# Antibody Fv variants against Sorangium cellulosum acylphosphatase

Target, acylphosphatase from Sorangium cellulosum: MGLKQVQLFVRGRVQGVFFRASTQREAKRLGLTGWVKNRSDGSVEVLAEGEEDELKELIAWANRGPSAARVERVDVRWRGFSGDFFDFRITD

Starting Fv, with heavy chain (HC) and light chain (LC) each numbered sequentially: VH: QVQLVQSGAEVKKPGASVKVSCKASGYDFTKRIIHWVRQAPGQGLEWMGYINVGFNFQKYAQNFQDRVTMTRDTSISTAYMELSRLRSDDTAVYYCARGTPDMQIPSGLAYWGQGTTVTVSS VL: DIVMSQSPSSLSASVGDRVTITCKSSQSILYEPFDENFLAWYQQKPGKSPKLLIYWADSLESGVPDRFSGSGSGTDFTLTISSLQPEDFATYYCQQYANGNTFGQGTKLEIK

The two are predicted to dock like this:
């Protein structure tokens, strides 16, 4: 049971549909820290860290997204826990 | 207002350990990272490591990895740095510091304790 | 570990002078998701704790006079003081925080 970091690239119709706000709410509920931002290529990027099981829940949620979103793919990159974040914030 | 107040000066012999405290006030202690930085006489700043207080997670500089332990007591908002197997070249001022005026991603160390002088002599 | 090299180790200057101090990292310290270089500059006077001047290579910390500025990217960074004041004579350090944390060795700025 370890602390991990994950970077997500959420692709599809995912901007302008409250994806970032919903991600922040879900990450906070799961006790995760990091950030979420829109990218210029139309994707949503998430960096999250915390307990591995909670990160897996965030990934599962991101594959569904909020009701207005159409998630086509979530690219997932696992990394070691950095310890550099203390809340979960929307950027951009 | 944010303050970091450190314990007083220490004199130690080689082979001993020292534990420096850093009491935080003016913010939610569990919501921040505390760094430890030292400075030998006439020398530059040397990063030793940090503790993410909320996760109780530590990251140490490679050359301190086997001798340093960073802990905290959230009930009294205090971080600790313990350095073991002291050598004469561990004589330095030891600082605690807290990062980041902007909370979105890591930034510089904006708040510093007053420093704790540790002298290691035979 | 990322090595930070400052230049020069010391310099002498007069009040009113424009001063530049350089800092070079052994590898890129760019944080790509935000396109920000994770580089800070500090001022330290004898017997005092360091004071943050610049973060993200070019962002001025609150309360720091605007005669201080930072620039650079990738591996090459510069701190500039546009017109030295008497209170600016100090030692200056750069720090990277992109991968671990590393300080430069310092630059002592002395009155000529």
């Amino acid at each position: 049971m370890g602390l991990k970091q994950v970077q997500l690239f959420v692709r599809g119709r995912v901007q302008g549909v409250f994806f970032r706000a919903s991600t922040q709410r879900e990450a906070k509920r799961l006790g995760l820290t990091g950030w979420v931002k829109n990218r210029s290529d139309g994707s949503v990027e998430v960096l999250a860290e915390g307990e591995e099981d909670e990160l897996k829940e965030l990934i599962a949620w991101a594959n569904r997204g909020p009701s207005a979103a159409r998630v086509e793919r979530v690219d997932v990159r696992w990394r070691g826990f950095s310890g550099d974040f203390f809340d979960f914030r929307i950027t951009d | 207002q944010v303050q970091l107040v450190q314990s007083g000066a220490e004199v130690k012999k080689p082979g001993a350990s020292v534990k420096v405290s850093c009491k935080a006030s003016g913010y939610d202690f569990t919501k921040r990272i505390i760094h430890w930085v030292r400075q030998a006489p006439g020398q530059g700043l040397e990063w030793m490591g940090y503790i993410n207080v909320g996760f109780n997670f530590q990251k140490y500089a490679q050359n301190f990895q086997d001798r340093v332990t960073m802990t905290r007591d959230t009930s009294i908002s205090t971080a600790y740095m313990e350095l073991s197997r002291l050598r004469s070249d561990d004589t330095a001022v030891y600082y605690c510091a807290r990062g980041t005026p902007d909370m979105q991603i890591p930034s510089g160390l904006a708040y510093w304790g007053q420093g704790t002088t540790v002298t290691v002599s035979s | 570990d990322i090595v930070m090299s400052q230049s020069p180790s010391s310099l002498s200057a007069s009040v009113g002078d424009r001063v530049t101090i350089t800092c070079k990292s052994s590898q890129s310290i760019l944080y790509e998701p935000f396109d920000e270089n994770f580089l800070a500059w500090y001022q330290q006077k004898p017997g005092k704790s360091p004071k943050l001047l610049i973060y993200w290579a070019d962002s001025l910390e609150s309360g720091v006079p605007d005669r201080f500025s930072g620039s650079g990217s990738g591996t090459d960074f510069t701190l500039t003081i546009s017109s030295l004041q008497p209170e600016d004579f100090a030692t200056y350090y750069c720090q990277q925080y992109a991968n671990g944390n590393t300080f430069g060795q310092g630059t002592k700025l002395e009155i000529k």

Every structure and binding outcome here is a prediction, and none has been measured.

## 1. HC R32D and HC F57I

Together, HC R32D and HC F57I reduce predicted binding. In the starting design, HC R32 rests against target F86, and HC F57 covers target F81 and G83. The variant cannot be placed reliably, so the charge reversal, the loss of the ring or both may be responsible. The start remains the working design.

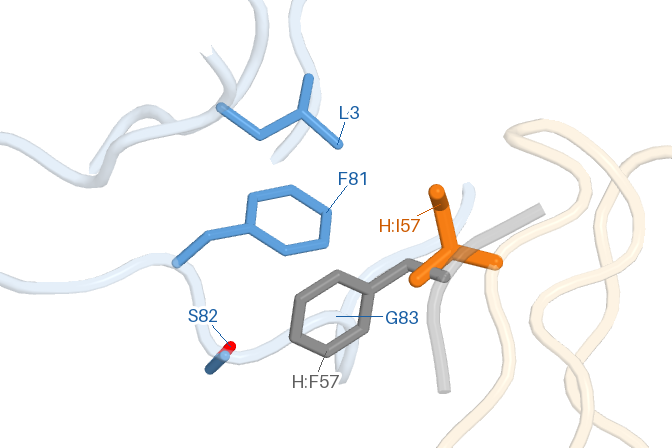
HC F57I near target F81 and G83, with the old side chain gray, the new one orange and target residues blue. Here and below, any dashes link polar atoms that lie close in one sampled model; the text follows the consensus of the predictions, so the two can differ.

## 2. HC Y50R

HC Y50R is expected to hurt and is not kept. The tyrosine, in CDR-H2, lies against target G83 and hydrogen-bonds to target D84 and the S82 backbone. Arginine could in principle pair with the aspartate, but no dependable complex emerges, suggesting that this loop prefers a precisely placed ring and hydroxyl.

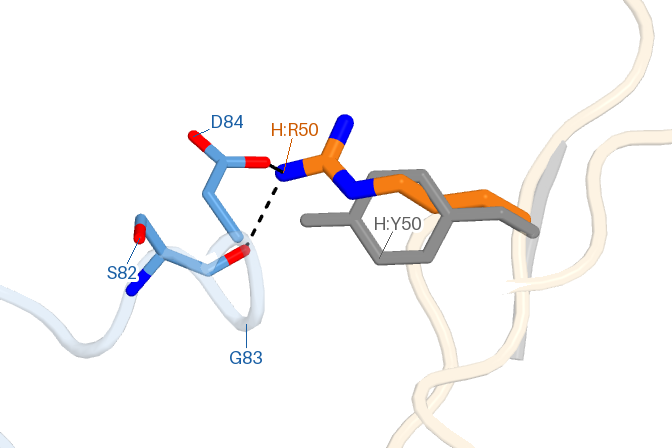
HC Y50R beside target S82, G83 and D84.

## 3. LC Y31W

With LC Y31W, the design is inferior by the score and is set aside. The CDR-L1 tyrosine both leans on target W35 and hydrogen-bonds to it. Tryptophan is bulkier and lacks the hydroxyl, which may spoil that fit, although its own placement is uncertain.

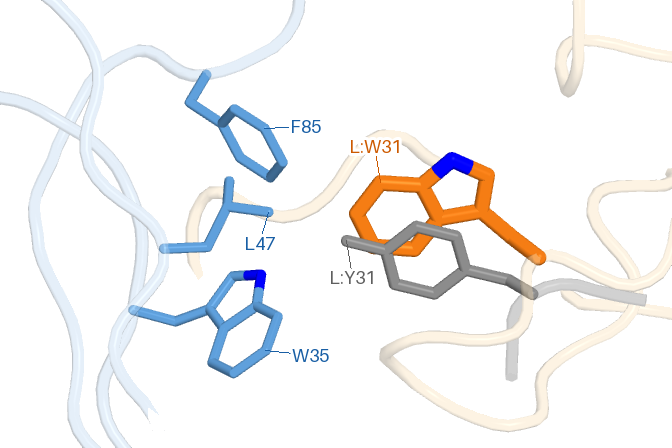
LC Y31W with target W35, L47 and F85.

## 4. HC G54Y

HC G54Y greatly improves predicted binding and enters the working design. Glycine makes no consistent contact here, whereas tyrosine lies against target G31 and T33 and hydrogen-bonds to the G31 backbone. Elsewhere, HC I33 now meets target F86, and HC Y50 gains a hydrogen bond to the target G83 backbone. The ring probably covers unused surface while settling its neighbours.

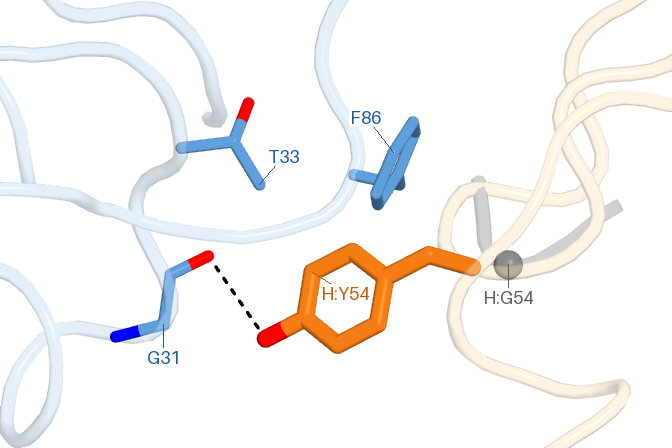
HC G54Y near target G31, T33 and F86.

## 5. HC Y54L

HC Y54L weakens the modelled interaction, so tyrosine stays. Leucine only grazes target T33 and loses both the packing and the backbone hydrogen bond at target G31. Hydrophobicity alone seems a poor replacement for tyrosine's reach and polar tip.

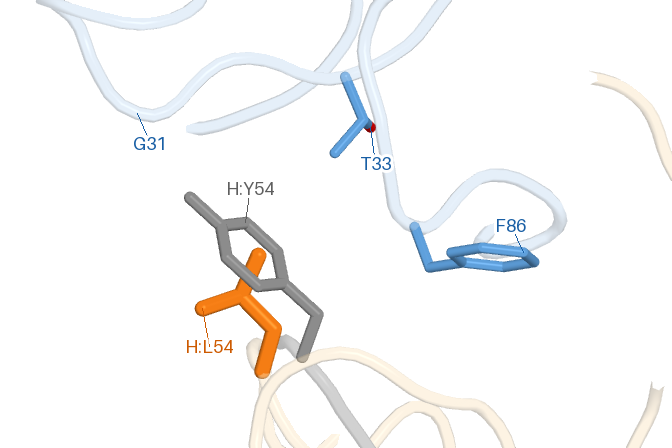
HC Y54L near target G31, T33 and F86.

## 6. HC M103E

HC M103E is predicted to be very damaging and is dropped. This CDR-H3 methionine merely brushes target R89, and the variant has no trustworthy placement, so the contacts do not explain the size of the loss. A nearby arginine evidently does not ensure that an acid will suit.

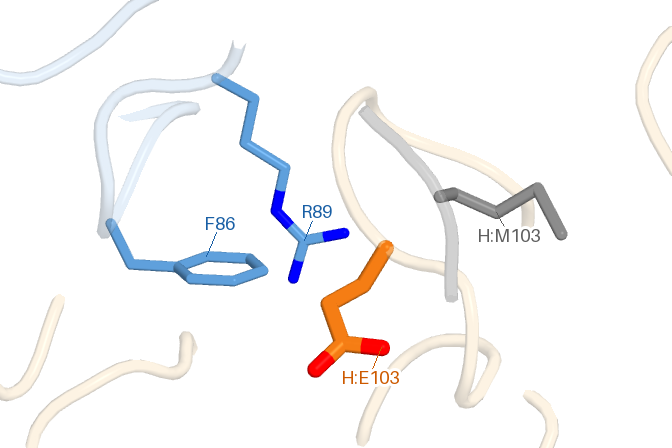
HC M103E overlaid on the earlier design's pose, with target F86 and R89.

## 7. HC Y50W and HC Y54N

Combining HC Y50W with HC Y54N sharply reduces predicted binding, and neither is kept. The pair removes the hydroxyls of tyrosines that hydrogen-bond to the target S82–D84 loop and to target G31. The resulting complex is uncertain, and the loss cannot be assigned to either substitution alone.

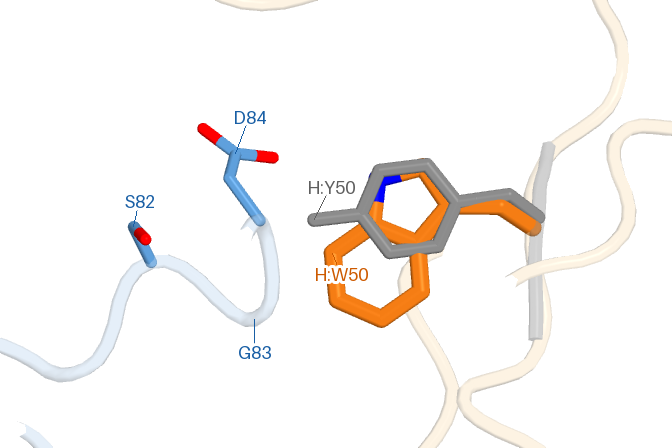
HC Y50W overlaid on the earlier design's pose, with target S82, G83 and D84.

## 8. LC P33D

LC P33D is expected to hurt badly and is discarded. The proline sits against target W35, while its backbone hydrogen-bonds to target K37. Aspartate may bring a negative charge too close to target E45, but without a reliable pose this remains an inference.

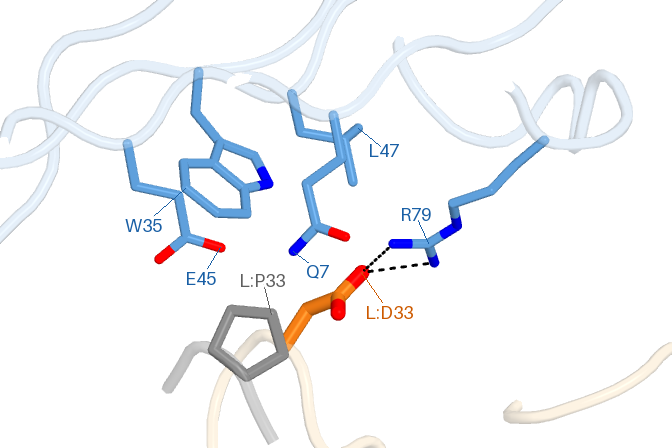
LC P33D among target Q7, W35, E45, L47 and R79.

## 9. HC K31W and HC R32K

HC K31W with HC R32K leaves predicted binding about unchanged, and the working design stands. In CDR-H1, HC K32 preserves the arginine's contact with target F86, while HC W31 gives up a faint one and finds no steady partner. Hydrogen bonds from HC Y50 and HC K59 to the backbones of target G83 and S82, respectively, also disappear without an evident net cost.

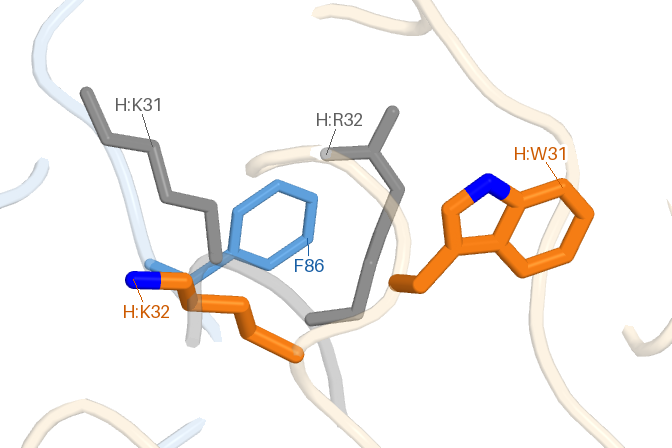
HC K31W and HC R32K beside target F86.

## 10. HC K31Q

HC K31Q is predicted to be tolerated but offers no clear gain, so lysine stays. Glutamine skims target F86, as lysine does, and also target D87, while HC Y50 loses its packing against target G83. Such marginal contacts fit a permissive position at the interface edge.

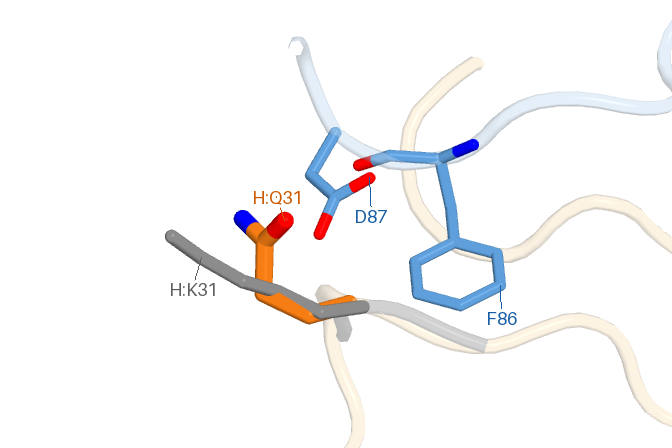
HC K31Q beside target F86 and D87.

## 11. HC Y54K and LC P33S

With HC Y54K and LC P33S, the modelled interaction gets weaker, and the pair is not adopted. HC K54 still reaches target T33 but loses the packing and hydrogen bond at target G31. LC S33 retains proline's contacts with target W35 and K37. In addition, HC I33 leaves target F86, and LC Y31 loses its hydrogen bond to target W35. The direct losses point toward the lysine, though this design does not isolate it.

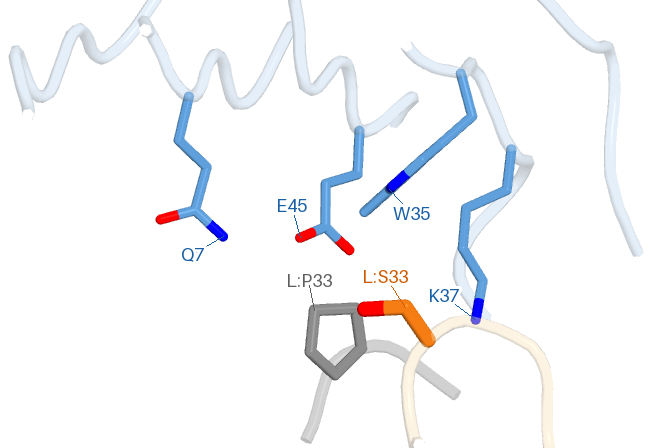
LC P33S with target Q7, W35, K37 and E45.

## 12. HC Q104P

HC Q104P is far superior by the score and joins the working design. Glutamine and proline both lie against target R89 and T91, so the contacts do not account for the gain. Proline restricts the backbone and may hold CDR-H3 in a shape that suits this surface.

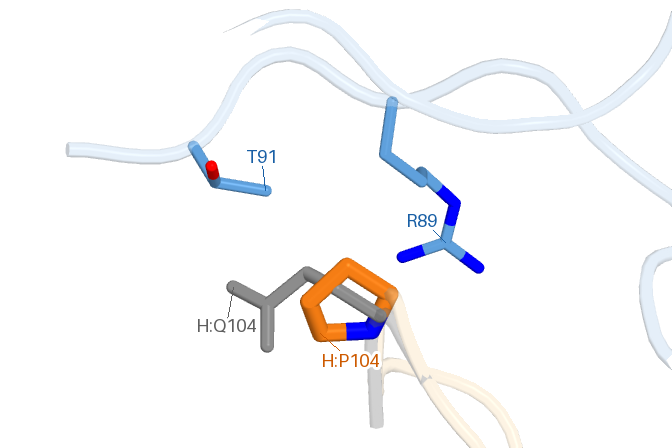
HC Q104P against target R89 and T91.

## 13. HC F57L

HC F57L makes the modelled interaction much weaker, and phenylalanine is retained. Leucine keeps contact with target F81 but not G83, and HC Y54 no longer rests on target G31. A broad, flat ring probably spans this target loop better and helps position the rest of CDR-H2.

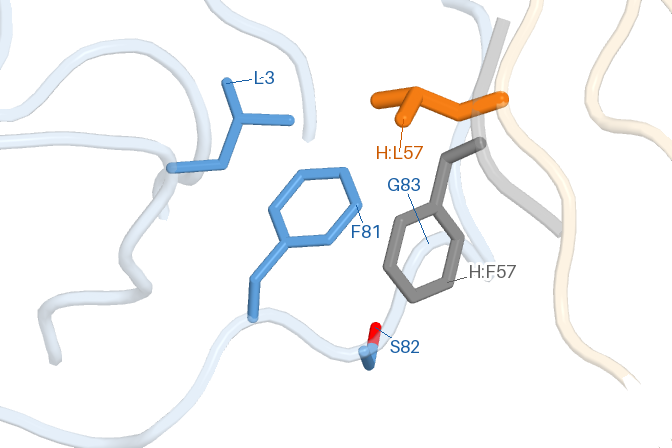
HC F57L with target L3, F81, S82 and G83.

## 14. HC F55P

HC F55P is predicted to be highly damaging and is not carried forward. The phenylalanine nestles among target L3, T33, G50 and F81, whereas the variant yields no credible pose. Proline is likely too small to fill that space and may also distort the loop.

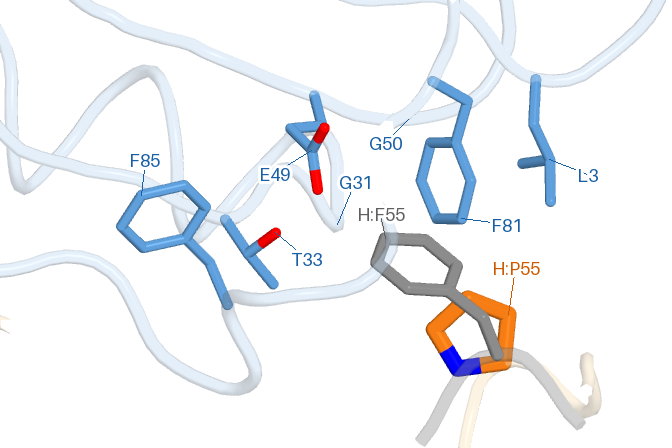
HC F55P overlaid on the earlier design's pose, with target L3, T33, G50 and F81.

## 15. LC Y31K

With LC Y31K, predicted binding is greatly reduced, so tyrosine remains. Lysine makes no lasting contact, forfeiting the packing and hydrogen bond at target W35. HC P104 also loses target T91, and LC F34 loses target K37, which suggests that the tyrosine steadies this whole side of the interface.

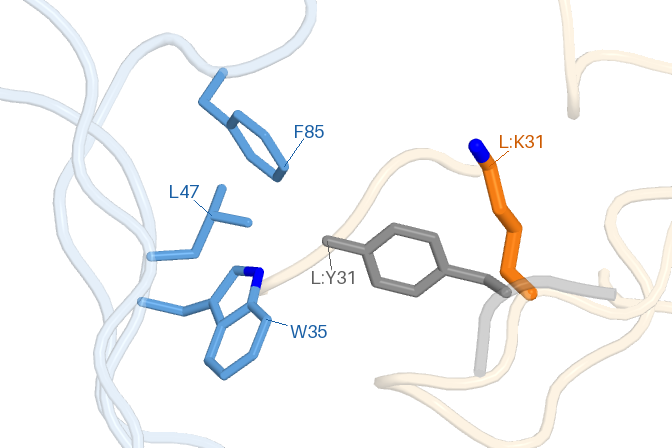
LC Y31K with target W35, L47 and F85.

## 16. HC R32G and LC P33S

HC R32G with LC P33S is predicted to be advantageous, and both enter the working design. HC G32 keeps only a trace of arginine's contact with target F86, but HC K31 now settles against target F86 and D87. LC S33 preserves the contacts with target W35 and K37 and adds a hydrogen bond to target E45, which it lacks in design 11. Either the rearranged CDR-H1 or the serine hydroxyl could contribute, and their effects are not separated.

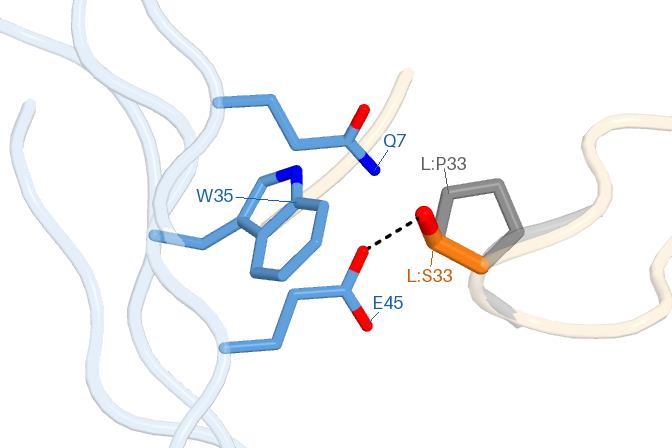
LC P33S with target Q7, W35 and E45.

## Final design

The best design carries HC R32G, HC G54Y, HC Q104P and LC P33S. Its predicted binding is greatly improved over the start, and its interface is modelled with confidence.

Final sequence: VH: QVQLVQSGAEVKKPGASVKVSCKASGYDFTKGIIHWVRQAPGQGLEWMGYINVYFNFQKYAQNFQDRVTMTRDTSISTAYMELSRLRSDDTAVYYCARGTPDMPIPSGLAYWGQGTTVTVSS VL: DIVMSQSPSSLSASVGDRVTITCKSSQSILYESFDENFLAWYQQKPGKSPKLLIYWADSLESGVPDRFSGSGSGTDFTLTISSLQPEDFATYYCQQYANGNTFGQGTKLEIK

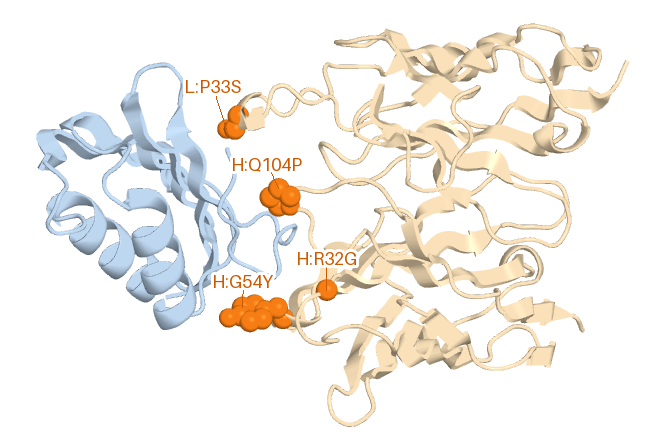
The whole final complex, with the target pale blue, the binder pale orange and side chains that differ from the start as orange spheres.

## What this target wants

The predictions favor an aromatic CDR-H2. Tyrosines at HC 50 and 54 combine packing with hydrogen bonds to the target backbone, and phenylalanines at HC 55 and 57 cover the area around target F81. HC N52 and HC K59 add hydrogen bonds, though neither is varied here.

At target W35, they favor tyrosine at LC 31, accompanied by LC F34 and a small, uncharged serine or proline at LC 33. Near target R89, proline is preferred to glutamine at HC 104. HC 31 and 32 appear more forgiving, with glycine at HC 32 favored in combination with LC S33.

The predictions argue against replacing the interface rings with aliphatic or charged side chains, enlarging LC Y31 to tryptophan, or placing acids at HC 103 or LC 33.